# Side-chain changes in a minibinder against 14 kDa phosphohistidine phosphatase

The surface that the binder covers on 14 kDa phosphohistidine phosphatase, from Cypriniformes, combines a glycine-rich loop bearing aromatic and methionine side chains with neighbouring strands and helices that expose acidic residues. The binder is a helical protein of 67 residues. All structures and outcomes described here are model predictions, and none is an experimental measurement.

Target sequence: MSAERLAKIPEVDLDPNGVFKYVLIRVHSKDDDSYVDIVRGYAWAEYHADIYDRVSGELERAGGVDCECLGGGRIKHDQDAKKIHVYGYSMGFGRAKHSVSTEKIKTHYPDYEVTWADEGY

Starting binder sequence: QILSKEQLEDIIKLFAQKDEKKFKEFMEALKELIKANAKGNKKKERKLKKKVQKIIRKAQRKSGIKD

Modelled complex:
Amino acid sequence: MSAERLAKIPEVDLDPNGVFKYVLIRVHSKDDDSYVDIVRGYAWAEYHADIYDRVSGELERAGGVDCECLGGGRIKHDQDAKKIHVYGYSMGFGRAKHSVSTEKIKTHYPDYEVTWADEGY
Amino acid sequence: QILSKEQLEDIIKLFAQKDEKKFKEFMEALKELIKANAKGNKKKERKLKKKVQKIIRKAQRKSGIKD
Repeated sequence: MSAERLAKIPEVDLDPNGVFKYVLIRVHSKDDDSYVDIVRGYAWAEYHADIYDRVSGELERAGGVDCECLGGGRIKHDQDAKKIHVYGYSMGFGRAKHSVSTEKIKTHYPDYEVTWADEGY
Repeated sequence: QILSKEQLEDIIKLFAQKDEKKFKEFMEALKELIKANAKGNKKKERKLKKKVQKIIRKAQRKSGIKD
């Protein structure tokens, strides 16, 4: 039940091109101690919390989970060059562990060069 | 772990716009979060972290300062 519910949540969803805010979200099952960490980045977001509130709201309304923001940053997605760079931090949520985010992104974009840095804004 | 030095510097600048009531609210919530972290109360810590994050979000939106 919890494994099936968590498995249906896409681990990565990013806008296809640009420089935009992203968050790393831990989605806790209410049924046990299981969780999945997911990456979400969108250019429409004025603030990191805009992404977190929308994503966590949708997931929590569907039921069975409780979300936690593990931090944020920015993503530069260059679709033409097949490059993604993960960096920066969120004022309110802190710096995500970009190495975790990068490994998930590589799985979704296997032909990309995906890099990260703990510097920048 | 609770707030990085970079975050704290940014947050202090955010409240430098003389919203003393909101800054007091932030400081009180942060004190409670630090207490919960020190006691190891993870359920309360998570709840207070969300509260602190909401206060910062509201201040950011009022200031127009993007993160």

Initially, binder helix 1 lies against the target loop at Y89 and M91. Helix 3 reaches target D66 and E68, crosses G92 and F93, and continues towards Y47 and D50, while the binder's tail ends beside target H48. Each mutant is built from and compared with the best design so far, called the parent sequence.

## 1. E6D and D67E

If E6D and D67E are introduced, the predicted verdict for binding is essentially no change. The shorter binder D6 still packs against target Y89 and pairs with R95. Binder E67 keeps the hydrogen bonds to target H48, S90 and R74 and additionally reaches K21, Y47 and M91, with no evident net benefit. Neither change is kept.

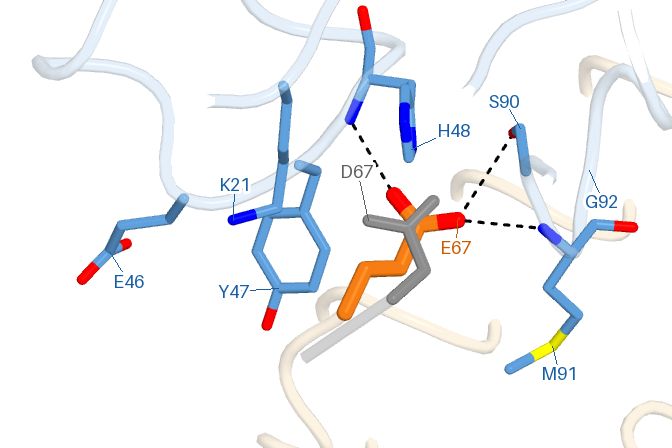
D67E beside target K21, Y47, H48, S90 and M91, with the old side chain gray, the new one orange and target residues blue. Throughout, dashed lines are the polar contacts of just the one model drawn; the discussion ignores those that don't recur across predictions.

## 2. K58Q and D67N

The mutant carrying K58Q and D67N is classified as affinity-enhancing in the prediction. Binder position 58 has no stable target contact in either form. The uncharged N67 gives up the aspartate's bonds to target H48, S90 and R74, instead forming a main-chain hydrogen bond with M91 and resting against Y121. This repositioning may help, although the two changes are not separated. Both enter the parent sequence.

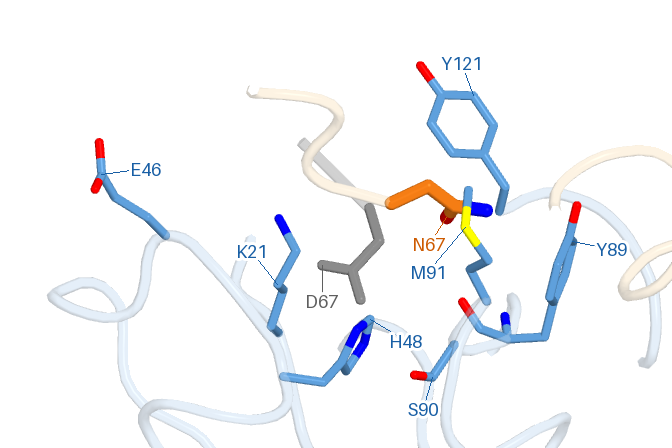
D67N with target H48, Y89, S90, M91 and Y121.

## 3. E6D and I11E

What E6D and I11E do together is reduce predicted binding. Binder D6 retains its contacts with target Y89 and R95, and position 11 only grazes target M91 before and after. Because E6D appeared tolerated in mutant 1, I11E is the likelier cause, perhaps by placing a charge beside a nonpolar methionine. Both are discarded.

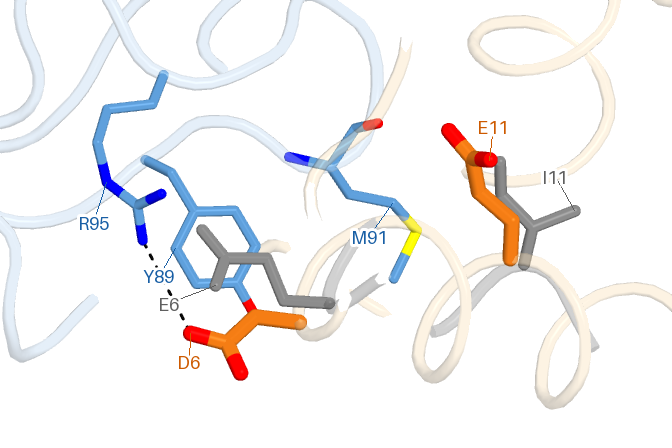
E6D and I11E with target Y89, M91 and R95.

## 4. R46E and Q53E

If the binder is given R46E and Q53E, it will likely bind the target worse. In helix 3, R46 hydrogen-bonds to target H28 and forms a salt bridge with D66. Glutamate loses both and sits near the like-charged target E68, and the salt bridges from binder K49 to E68 and K50 to D66 also disappear. Binder E53 still packs against target F93 and adds G92. Repulsion from the acidic strand is a plausible explanation, and the parent sequence stands.

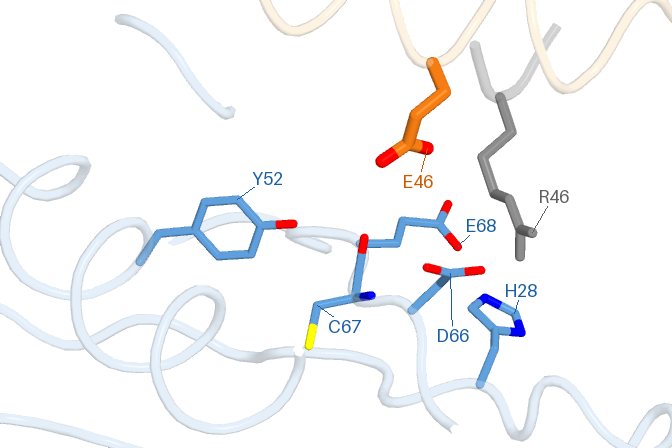
R46E with target H28, D66 and E68.

## 5. N67M

With N67M in the binder, binding is predicted to stay about the same. Methionine preserves the main-chain hydrogen bond with target M91, exchanges packing on Y121 for packing on M91, and adds a backbone bond to H48. Binder L14 loses contact with target M91. The asparagine side chain thus appears replaceable, but the change is not adopted.

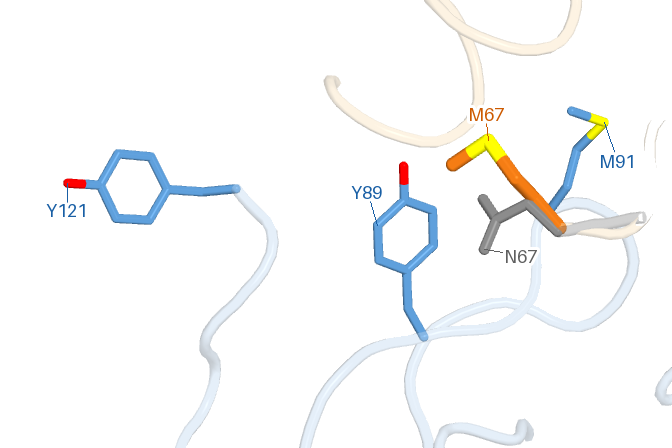
N67M with target Y89, M91 and Y121.

## 6. D10F

For D10F, the computed verdict is little change in binding. The ring keeps contact with target M91 but loses the aspartate's hydrogen bond to Y89, and binder E6 and L14 lose their contacts too. New hydrogen bonds from binder Q53 and N67 to the target backbone at C69 and Y89 may compensate. The parent sequence keeps D10.

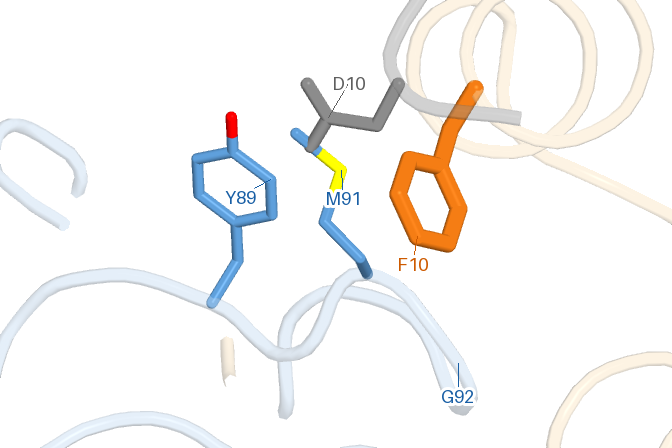
D10F with target Y89, M91 and G92.

## 7. D10E, I11V and R57A

The mutant combining D10E, I11V and R57A is predicted to be strongly affinity-enhancing. Binder E10 maintains the hydrogen bond to target Y89 and the packing on Y89 and M91, while V11, like isoleucine, only brushes M91. A57 gives up the arginine's salt bridge with target D53 and its packing on F93.

Elsewhere, binder Q7 gains contact with target M91 and a hydrogen bond to the G92 backbone, while binder E6 leaves Y89 and R95. Helix 1 may sit more favourably on the loop, but no single change can be credited. All three are carried forward.

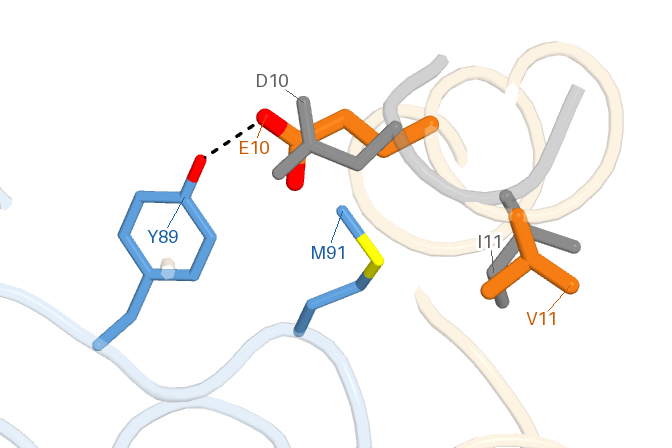
D10E and I11V with target Y89 and M91.

## 8. R46V

On its own, R46V reduces predicted binding. Valine makes no lasting target contact, forfeiting the arginine's interactions with target H28, D66 and E68, and binder K49 again loses its salt bridge to E68. Since no negative charge is added here, the loss of the long, basic side chain appears costly in itself. R46 is retained.

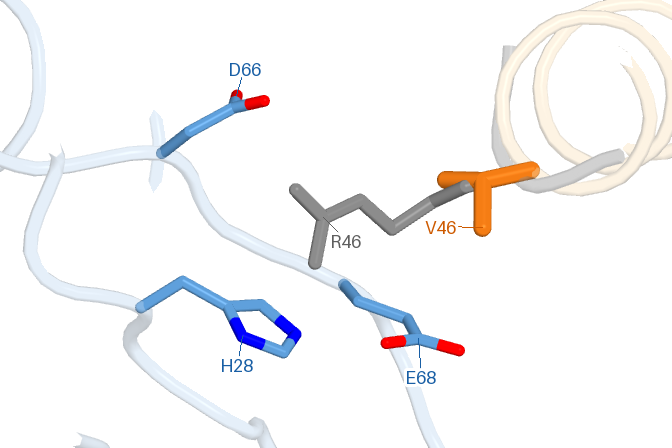
R46V with target H28, D66 and E68.

## 9. L3M

Given L3M, the binder is expected to bind the target better. Neither side chain at this N-terminal loop position engages the target steadily. Binder K50 gains a salt bridge with target E60, while contacts with target M91 and K21 are lost elsewhere, so the contacts offer no clear explanation. M3 joins the parent sequence.

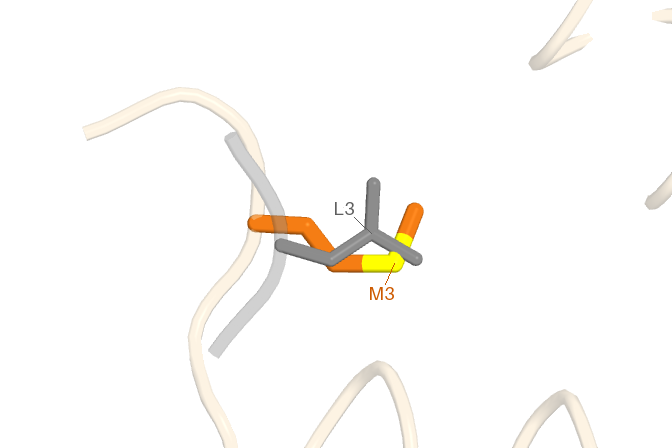
L3M, with no target residue close enough to be drawn.

## 10. I34V

If I34V is introduced, modelled binding stays about the same. This helix 2 position has no stable contact with the target, and removing one methyl group leaves the interface as it was. The change is not kept.

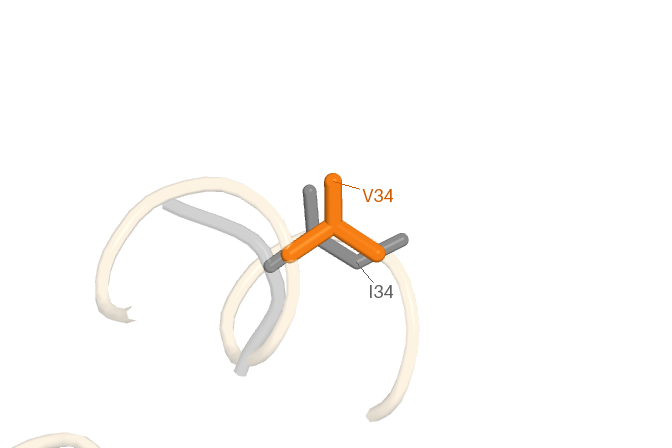
I34V, with no target residue near enough to show.

## 11. E10L and Q53E

For E10L with Q53E, the predicted verdict is impaired binding. Binder L10 packs against target M91 but cannot hydrogen-bond to Y89. Binder Q7 and K49 lose their bonds to the target backbone at M91 and C69, although binder E6 returns to Y89 and R95. Binder E53 still contacts target F93.

D10F lost the Y89 bond without penalty, so that loss may not be the whole explanation. Q53E, shared with mutant 4, could contribute by adding negative charge near an acidic surface. Neither change is retained.

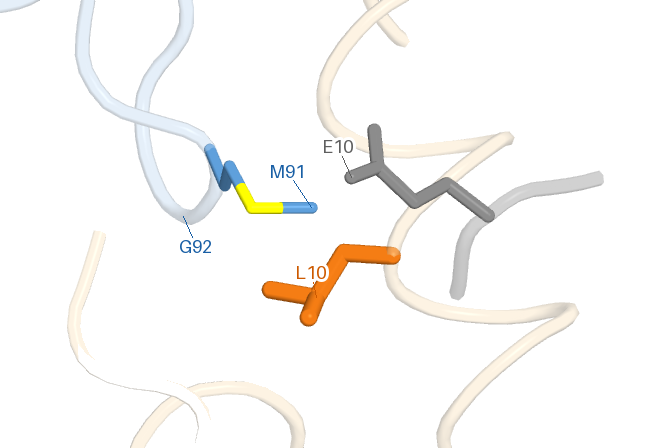
E10L with target M91 and G92, the old binder laid onto the new pose.

## 12. Q53L, R61K and N67S

The mutant with Q53L, R61K and N67S is classified by the prediction as strongly affinity-reducing. Binder L53 remains against target F93. K61 keeps target Y47 and D50 but loses the second salt bridge, to D53, that the arginine's broader guanidinium group supports. S67 retains the main-chain bond with target M91 and gains one to H48, but loses the parent's hydrogen bond to Y89. Binder K49 and I56 also lose contact with target C69 and G92, respectively. These losses may add up, and all three changes are dropped.

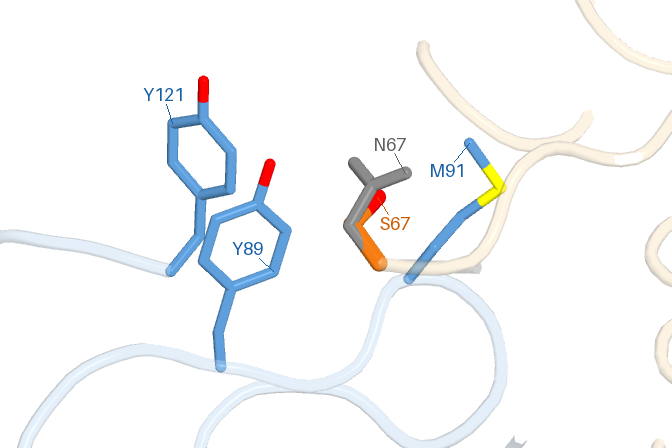
N67S with target Y89, M91 and Y121.

## 13. E20K and L48T

Together, E20K and L48T boost predicted binding. Neither position, in helices 2 and 3 respectively, contacts the target steadily before or after, so direct contacts do not explain the gain. A more positive binder might suit the acidic surface, or helix packing might shift. Both changes pass into the parent sequence.

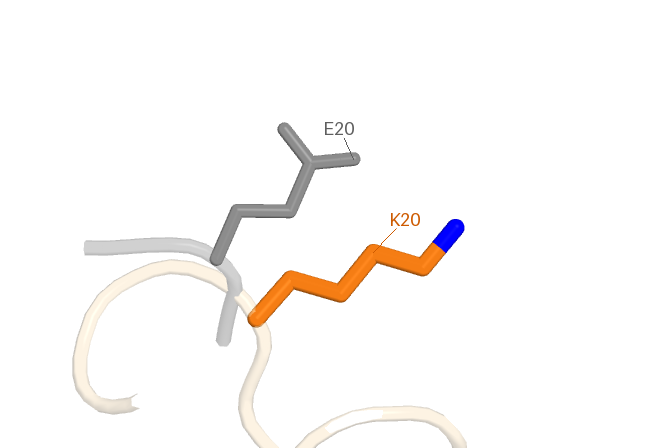
E20K, with no target residue within drawing distance.

## 14. E32A

With E32A, the binder will likely bind the target no differently. Neither residue at this helix 2 position engages the target. Removing a negative charge here brings no evident gain, which cautions against explaining mutant 13 by net charge alone. E32 stays.

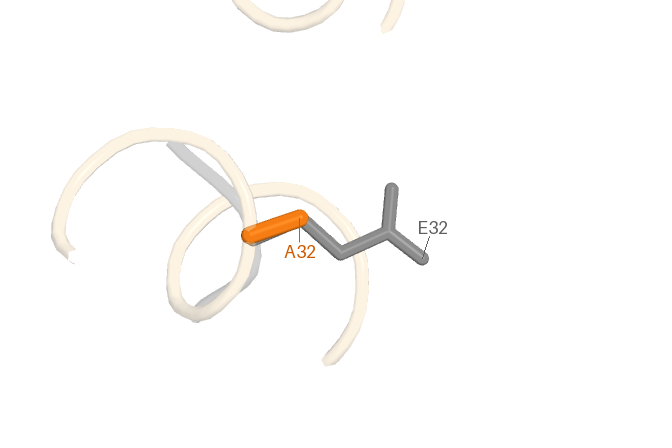
E32A, with no target residue close enough to appear.

## 15. K18V

If K18V is introduced, binding is expected to remain about the same. Neither lysine nor valine at this helix 1 position holds a target contact, consistent with the tolerance. The parent sequence is unchanged.

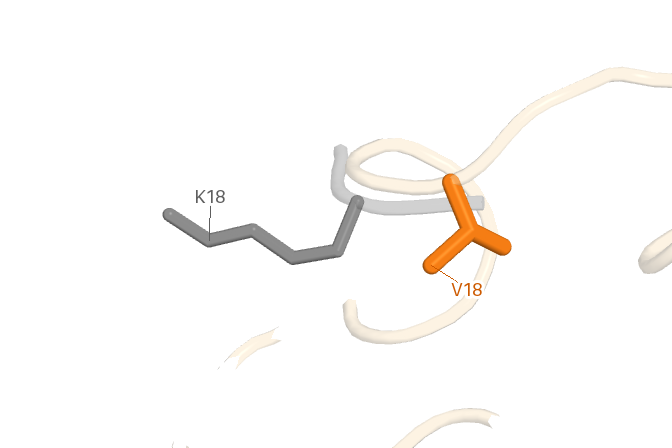
K18V, with no target residue near enough to be drawn.

## 16. I56V and K62A

The computed verdict for I56V with K62A is weaker binding. Binder V56 still rests on target G92, position 62 has no steady contact in either form, and binder V11 loses its packing on target M91. The smaller valine may cover the glycine less well, or the lost lysine may matter indirectly. Both changes are set aside.

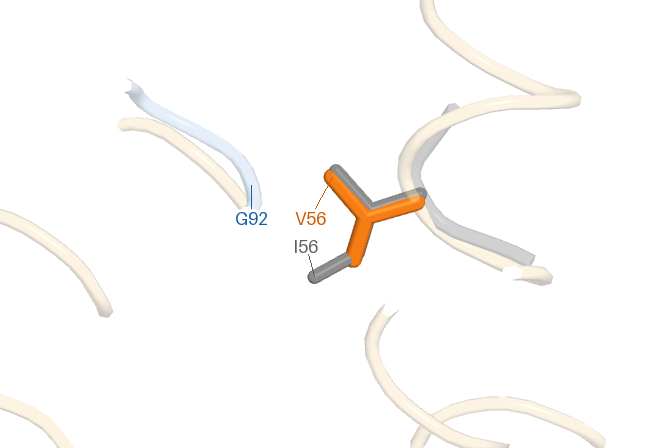
I56V with target G92.

## 17. R46P, K50V and Q60E

The mutant bearing R46P, K50V and Q60E is predicted to be strongly affinity-reducing. Binder P46 loses target H28, D66 and E68, and proline may also distort helix 3. V50 loses the salt bridges with target E60 and D66 and the hydrogen bond to the C67 backbone. Binder E60 still packs against target Y47 and M91, but binder K49 and N67 lose their hydrogen bonds. Removing two basic residues from the acidic patch probably accounts for much of the decline. None of the changes is kept.

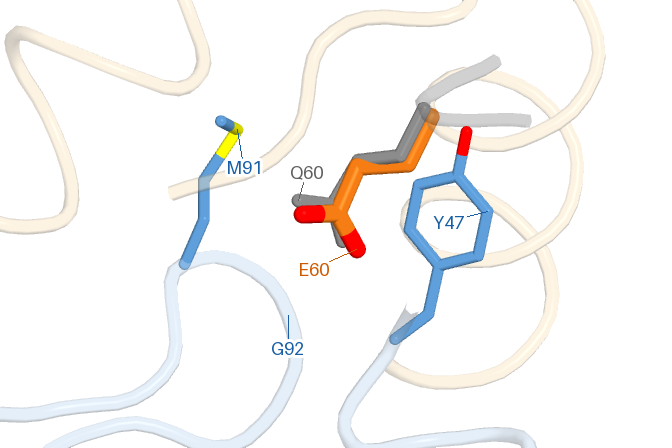
Q60E with target Y47, M91 and G92.

## 18. K18V and K42E

In combination, K18V and K42E leave predicted binding much as it was. Neither position makes a stable target contact, and binder N67 gains packing on target Y121. Charge reversal therefore seems tolerated at this part of helix 3, away from direct contact. Neither change is adopted.

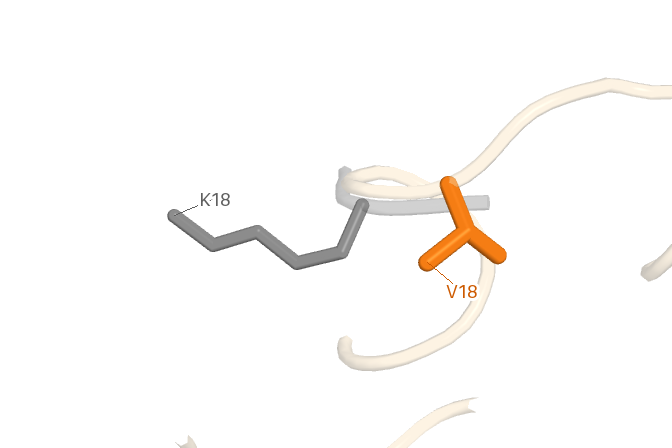
K18V in this mutant, with no target residue close enough to show.

## Final design and the target's preferences

The best design is mutant 13, which carries L3M, D10E, I11V, E20K, L48T, R57A, K58Q and D67N. It is predicted to bind far better than the starting design, with a confidently modelled interface.

Final binder sequence: QIMSKEQLEEVIKLFAQKDKKKFKEFMEALKELIKANAKGNKKKERKTKKKVQKIIAQAQRKSGIKN

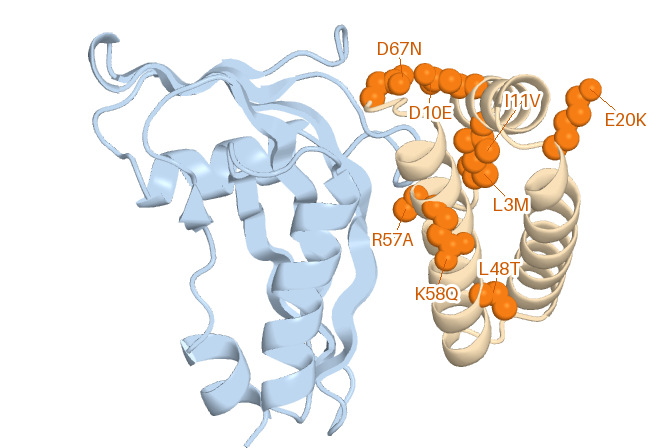
The final complex, with the target pale blue, the binder pale orange and side chains that differ from the start as orange spheres.

The predictions favor long, basic side chains on helix 3 facing the target's acids: binder R46, K49 and K50 against target E60, D66 and E68, and binder R61 against target D50 and D53. Only R46 is changed in isolation, so it has the firmest support. Not every salt bridge appears necessary, since those of binder E6 and R57 are lost in a much improved mutant.

On the target's loop, the favored design places hydrogen-bonding Q7 and E10 against Y89 and the M91–G92 backbone, nonpolar V11 and L14 against M91, and Q53, I56 and Q60 across F93, G92 and Y47. In the tail, binder K66 pairs with target E46, and an uncharged residue 67 bonds to the M91 main chain.

The predictions argue against replacing R46 with an acidic, short or helix-breaking residue. Less certainly, because these changes come only in combination, they disfavor acids at binder positions 11 and 53 and smaller side chains at 50, 56 and 61.